Nanobody substitutions against Streptomyces MutT

The target is the DNA mismatch repair protein MutT from Streptomyces: MDPRPVPSPPGGPPVSNASVLLHNDAGAYLLHLRDNLPGIWEPGSWALPGGGREPGDRSLAETARRELREETGLDLPGLEPFAVETATGIDGSPVLIQVFTARWNGDPATLHLTEGVLLHWFRPEVMPRLRLAPSTLELVHRHAGLPAPTGWPVSPQEPPAGETGADPPGRRP

The starting nanobody, numbered sequentially along its chain: EVQLVESGGGLVQAGGSLRLSCVASGIISDNELMAWYRQPPGNERDWVATIIGSITLYADSVKGRFTVSRDNAKNTLYLQMNSLEPEDTATYYCWDDFRDIWGQGTLVTVSS

Here is the predicted structure of the unmutated complex.
Amino acid sequence: MDPRPVPSPPGGPPVSNASVLLHNDAGAYLLHLRDNLPGIWEPGSWALPGGGREPGDRSLAETARRELREETGLDLPGLEPFAVETATGIDGSPVLIQVFTARWNGDPATLHLTEGVLLHWFRPEVMPRLRLAPSTLELVHRHAGLPAPTGWPVSPQEPPAGETGADPPGRRP
Amino acid sequence: EVQLVESGGGLVQAGGSLRLSCVASGIISDNELMAWYRQPPGNERDWVATIIGSITLYADSVKGRFTVSRDNAKNTLYLQMNSLEPEDTATYYCWDDFRDIWGQGTLVTVSS
Repeated sequence: MDPRPVPSPPGGPPVSNASVLLHNDAGAYLLHLRDNLPGIWEPGSWALPGGGREPGDRSLAETARRELREETGLDLPGLEPFAVETATGIDGSPVLIQVFTARWNGDPATLHLTEGVLLHWFRPEVMPRLRLAPSTLELVHRHAGLPAPTGWPVSPQEPPAGETGADPPGRRP
Repeated sequence: EVQLVESGGGLVQAGGSLRLSCVASGIISDNELMAWYRQPPGNERDWVATIIGSITLYADSVKGRFTVSRDNAKNTLYLQMNSLEPEDTATYYCWDDFRDIWGQGTLVTVSS
């Protein structure tokens, strides 16, 4: 079998994205607090770890693993495809977000984070008090087997920015 | 170990239709991204269509003529190809992104 296909054809669909719905045995979900910087996606919101597919990612699972490692320092096996969301990209075009689940029972306070990333376990009942990135509460409710949240927008979560190369280089969200 | 096997290719006159199948040897989640690619003779492999969950996406050259679908009960991905043109002549491959696996391909030849 010859070389891997090109992920997107010229003039085709937007670059795909992946995110991780990370959960523990206590029924809580790991979110990271995005920096409150102008021009980034969803500044100051709690979001799932994740981001856009890059050259060298052979699959969306590789994208998810890479983003999880960059944003949390975790390298977990056992990502499972869970849901597919659409989002509006920064340029207004539709993008795909493949959401994976993964299980981890550790304490984020023990992680060595080089970029000042804030990570915290939240149980679903606390989440309506948070400023959440779009779709986050709905995804948690689906995974937890809870009714869909009322009044929550159904707009797809926008992907983390990387479109212009203006984002901070290297690690993290 | 999951394998993908394409079938349904053959010779067809321009304006005709074919339905390609891609059977997986194991269960593929509805949330796995699957796609059809094609390789015209002497050319590189081109993206044709993608399905992930309820979302379908198409290359501009096939939009309106081709439809991708899946039947989870049969672990099968389909490509319905209508209004075929000689430029659609290619070996067609299915691909699963999560598993990074390809089928062996099925040849479609569209005659004038």

Every structure and every effect on binding described here is computed rather than measured.

1. Q: Binder N31 in CDR1 rests on target P81 and F82 and hydrogen-bonds to the F82 backbone, while binder S29 has no steady contact. What does S29->L/N31->W do?

A: Predicted affinity rises, and this becomes the current lead. W31 keeps those contacts, extends to target A83 and V84, and adds a backbone hydrogen bond to target Q98. L29 makes no steady contact, and binder D100 loses its salt bridge to target R4. The broad indole probably helps by covering more of the strand, though this trial cannot separate the two substitutions.

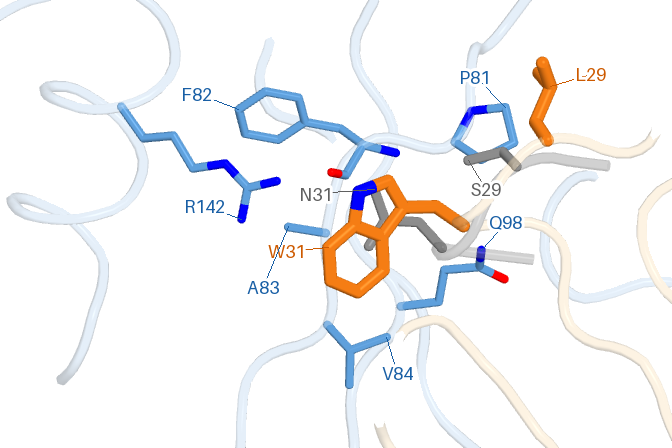
S29->L/N31->W near target P81 to V84 and Q98, with old side chains gray, new ones orange and target residues blue. Each close-up shows one of several predicted models, with close polar atoms joined by dashes; a bond that most other predictions lack is treated as absent in the text.

2. Q: Binder L33 in CDR1 touches target V15. Binder D97 in CDR3 forms a salt bridge with target R53, lies against S59 and L60, and hydrogen-bonds to the L60 backbone. How does L33->V/D97->Q fare?

A: It scores far below the current lead, with no reliable placement on the target. Valine shortens a hydrophobic contact and glutamine removes a charge, so either could be responsible.

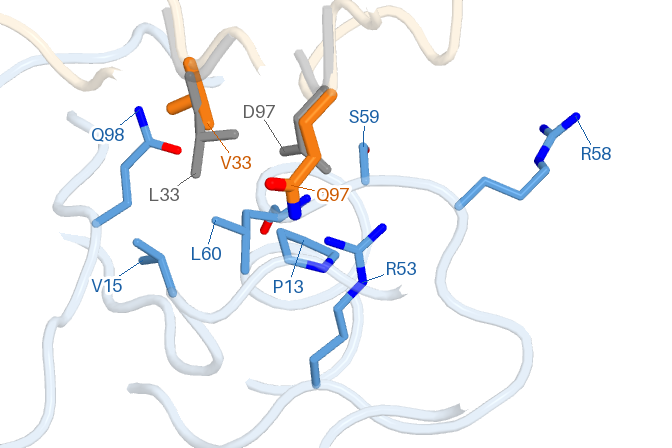
L33->V/D97->Q overlaid on the earlier pose, near target V15, R53, S59 and L60.

3. Q: Binder W31 spans target P81 to V84. What happens with the reversion W31->N?

A: Predicted affinity falls sharply, and the binding position becomes uncertain. This isolates W31 as important to the current lead, probably for its large nonpolar surface. The contacts do not explain why asparagine does so poorly here when the starting design accommodates it.

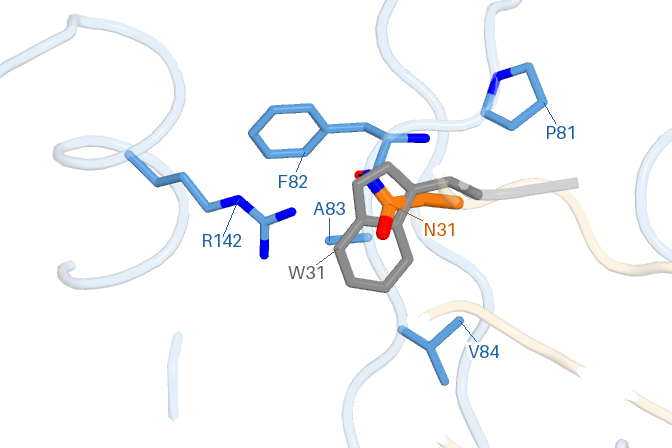
W31->N beside target P81, F82, A83 and V84.

4. Q: Binder T50 in CDR2 grazes target P13, and binder D100 in CDR3 lies against target R58. What comes of T50->L/D100->F?

A: The variant is predicted to bind more weakly and is set aside. L50 reaches target P13 and P14, while F100 touches only R58. Either larger side chain might fit awkwardly, but the contacts show no clear cause.

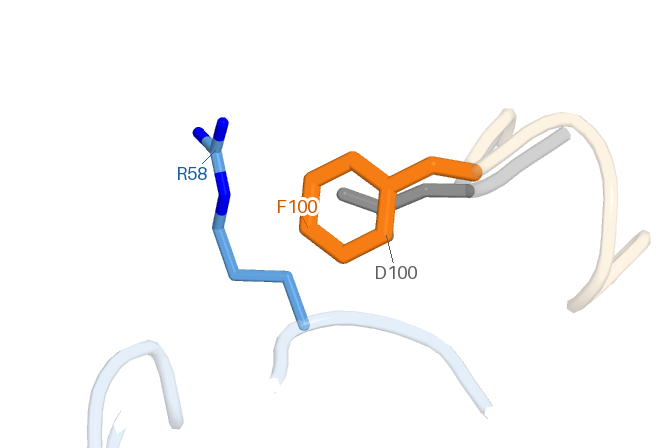
D100->F beside target R58.

5. Q: Binder I52 in CDR2 contacts target V84 and Q98, and binder D97 sits by target R53, S59 and L60. What about I52->K/D97->N?

A: This pair scores far below the current lead and yields no dependable complex. Lysine brings a charge to a partly nonpolar patch, while asparagine keeps aspartate's shape but cannot form a salt bridge. Both are plausible costs.

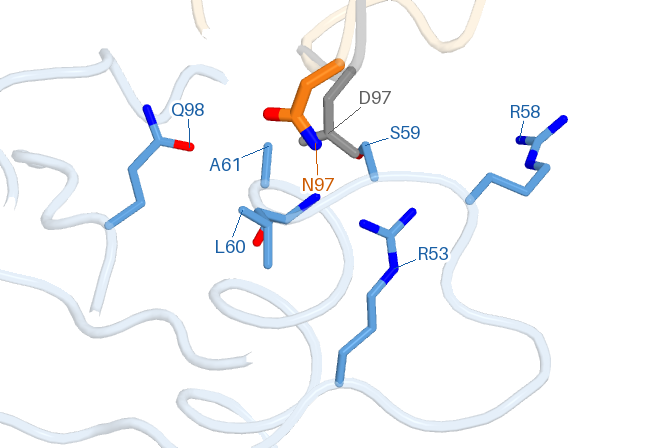
D97->N overlaid on the earlier pose, near target R53 and R58 to A61.

6. Q: Binder F98 in CDR3 nestles among target A61, P81 and F100. What is the effect of F98->Y?

A: The design is predicted to bind more tightly and becomes the current lead. Y98 keeps all those contacts and hydrogen-bonds to the backbone of target L79. The added hydroxyl likely finds a polar partner at the edge of the hydrophobic site without displacing the ring.

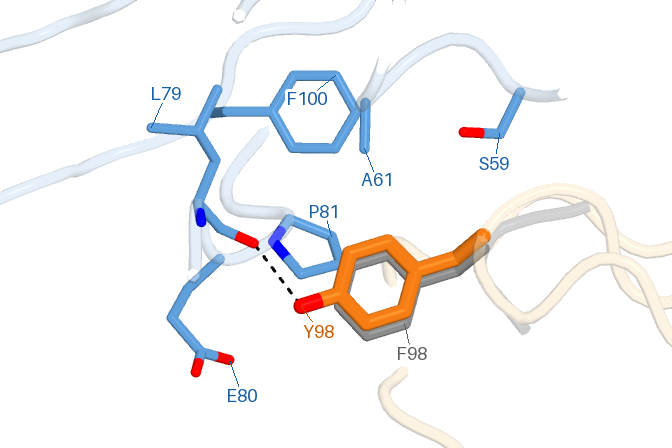
F98->Y among target A61, L79, P81 and F100.

7. Q: In CDR2, binder I52 touches target V84 and Q98, and binder I55 touches target V84 and L96. Where does I52->F/I55->T lead?

A: Predicted affinity drops steeply, so both isoleucines stay. F52 contacts target V84 and L96, T55 has no steady partner, and binder W31 loses its backbone hydrogen bond to target Q98. The ring may disturb the neighbouring CDR1, and the smaller, more polar threonine may leave the patch less well covered.

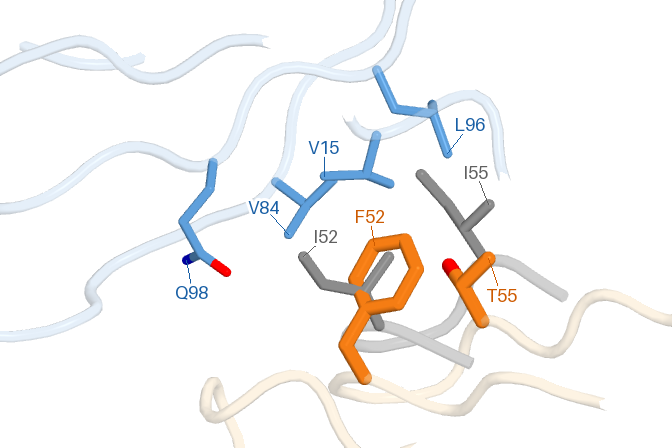
I52->F/I55->T near target V15, V84, L96 and Q98.

8. Q: Binder L33 now meets target P13 and V15, and binder D97 still pairs with target R53 and the L60 backbone. How does L33->I/D97->E compare?

A: It scores far below the current lead, without a trustworthy pose. Both substitutions preserve chemical character, so geometry may matter: glutamate is longer than aspartate, and isoleucine branches closer to the backbone than leucine. Which matters more is unresolved.

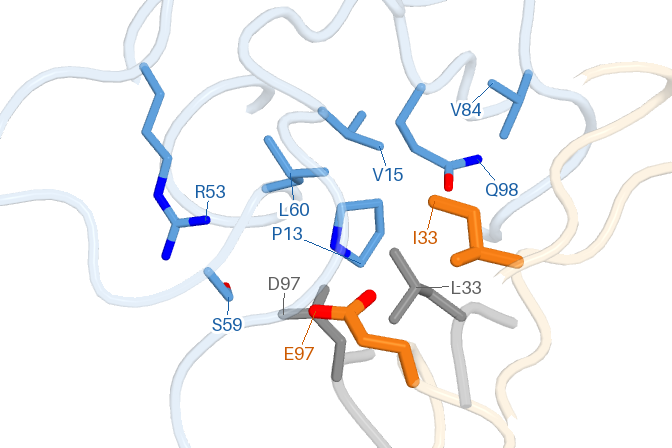
L33->I/D97->E near target P13, V15, R53, S59 and L60.

9. Q: Binder D100 lies against target R58 and forms a salt bridge with it. What does D100->I bring?

A: Predicted affinity rises, making this the current lead. I100 gives up the salt bridge but contacts target R58, S59 and E62. It probably covers the nonpolar parts of these side chains, and it removes a negative charge near E62. The earlier F100, paired with another substitution, reached only R58, so shape may count too.

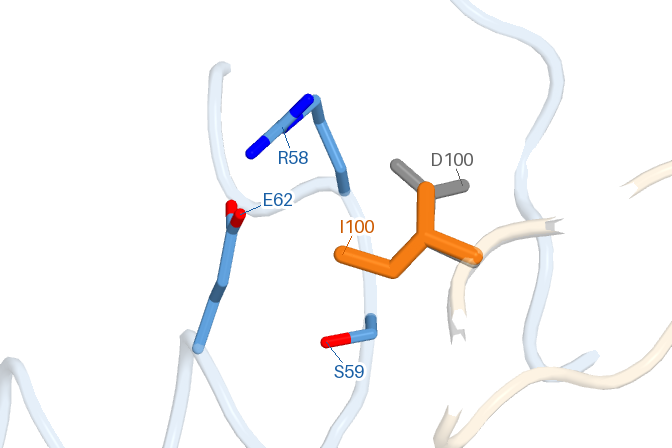
D100->I near target R58, S59 and E62, with the old binder overlaid on the new pose.

10. Q: Binder W31 covers target P81 to V84, and binder I100 meets target R58, S59 and E62. What follows from W31->D/I100->K?

A: The variant is predicted to bind much more weakly, and no convincing pose emerges. Losing the indole could be enough, given the earlier asparagine result. Lysine beside target R58 may add repulsion, but its share is unknown.

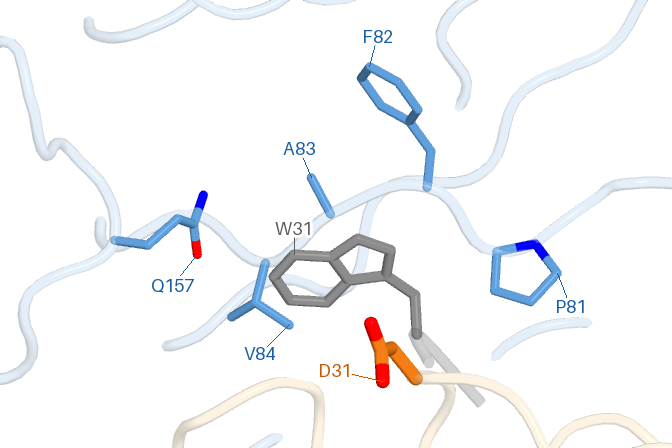
W31->D overlaid on the earlier pose, beside target P81 to V84.

11. Q: Binder L57 in CDR2 touches target P14 and L96. How does L57->I turn out?

A: It scores about level with the current lead, which is kept. I57 retains P14 but loses L96, while binder Y37 and W102 pick up target P9. These small shifts may offset one another.

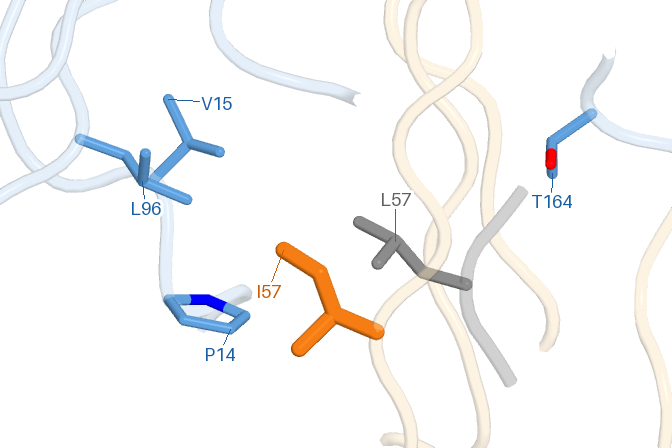
L57->I near target P14, V15 and L96.

12. Q: Binder E32 in CDR1 only brushes target P81, and binder L57 contacts target P14 and L96. What does E32->W/L57->I give?

A: Predicted affinity falls, and neither substitution is kept. W32 settles on target P81, binder L29 loses a contact it has acquired there, and I57 holds only L96. Since L57->I alone is roughly neutral, the tryptophan is the likelier cause, perhaps by crowding CDR1.

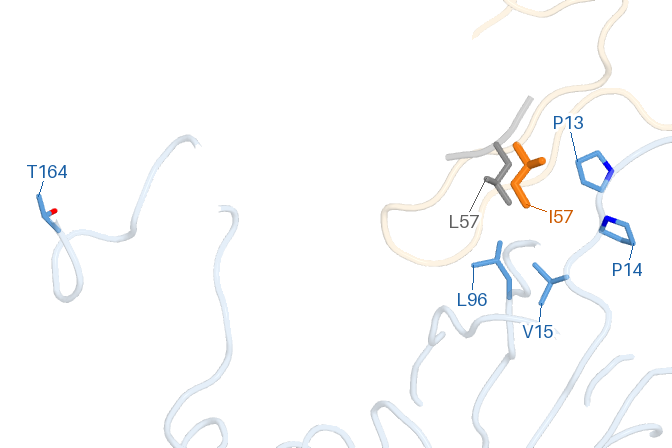
L57->I near target P13, P14, V15 and L96.

13. Q: Binder W95 in CDR3 rests on target P10. What is the result of W95->Y?

A: Predicted affinity is essentially unchanged, and the current lead stands. Y95 makes only glancing contact with target P9 and R58, suggesting that the contact with the P10 loop contributes little.

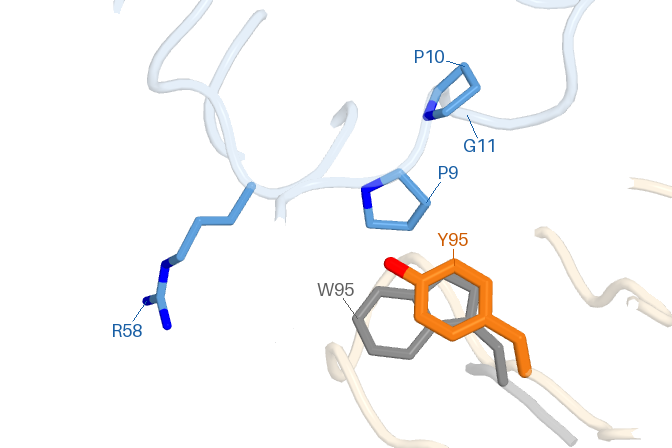
W95->Y near target P9, P10, G11 and R58.

14. Q: Binder W31 lies along target P81 to V84, and binder W95 touches target P10. How does W31->D/W95->L score?

A: It scores far below the current lead and has no well-defined placement. Every variant that replaces W31 with a small polar residue behaves this way, which points to position 31, although a cost from L95 cannot be excluded.

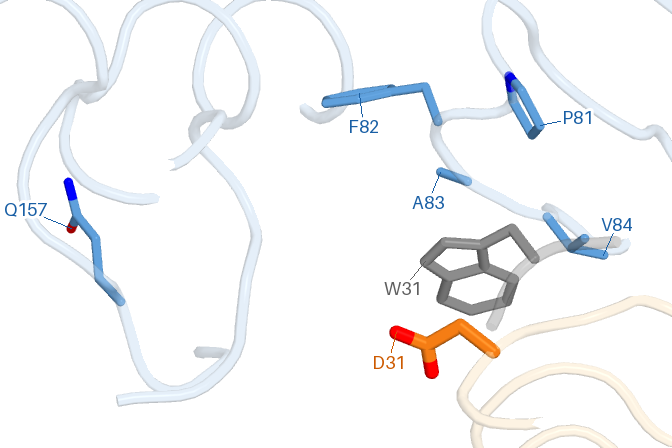
W31->D beside target P81, F82, A83 and V84.

15. Q: Binder S54 in CDR2 has no steady contact with the target. What does S54->D do?

A: The variant is predicted to bind about as tightly as the current lead and is not adopted. D54 also lacks a steady partner, so its charge probably faces solvent.

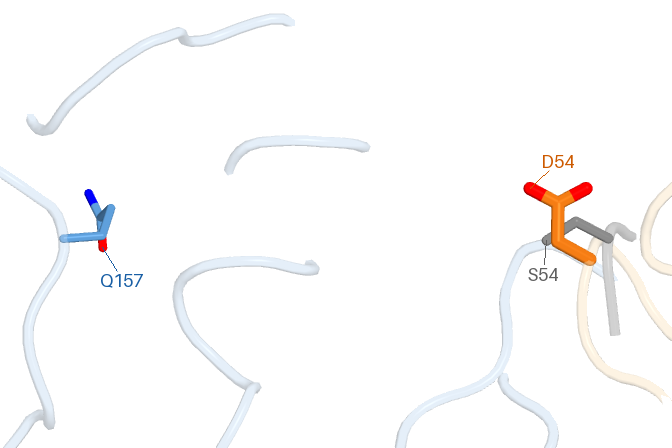
S54->D with target Q157.

The best design overall carries S29->L/N31->W/F98->Y/D100->I and is predicted to bind far more tightly than the start, with a confidently modelled interface: EVQLVESGGGLVQAGGSLRLSCVASGIILDWELMAWYRQPPGNERDWVATIIGSITLYADSVKGRFTVSRDNAKNTLYLQMNSLEPEDTATYYCWDDYRIIWGQGTLVTVSS

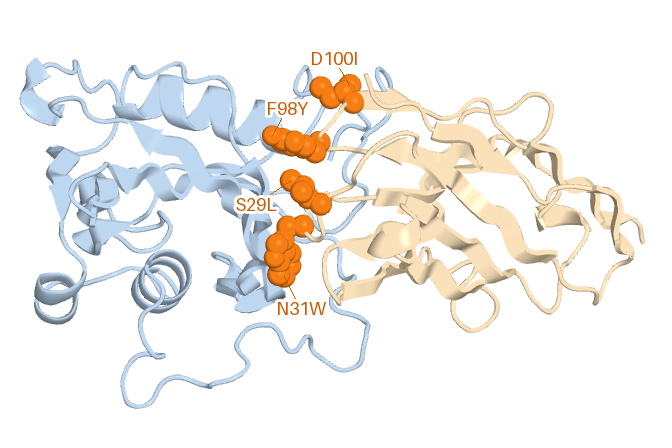
The final complex, with the target pale blue, the binder pale orange and side chains that differ from the start as orange spheres.

For this target, the predictions favor a large aromatic at binder position 31, covering the target strand from P81 to V84. They favor tyrosine at binder 98, with its ring against target A61, P81 and F100 and a hydrogen bond to the L79 backbone. At binder 100, isoleucine against target R58, S59 and E62 is preferred to aspartate.

They also support keeping binder D97 at the target L60 backbone, L33 against target V15, and I52 and I55 against target V84, although these were only changed in pairs. Binder positions 54, 57 and 95 tolerate the single substitutions tried. The predictions argue most clearly against small polar residues at binder 31, and more tentatively against added bulk at 32 or 52 and lysine at 52 or 100.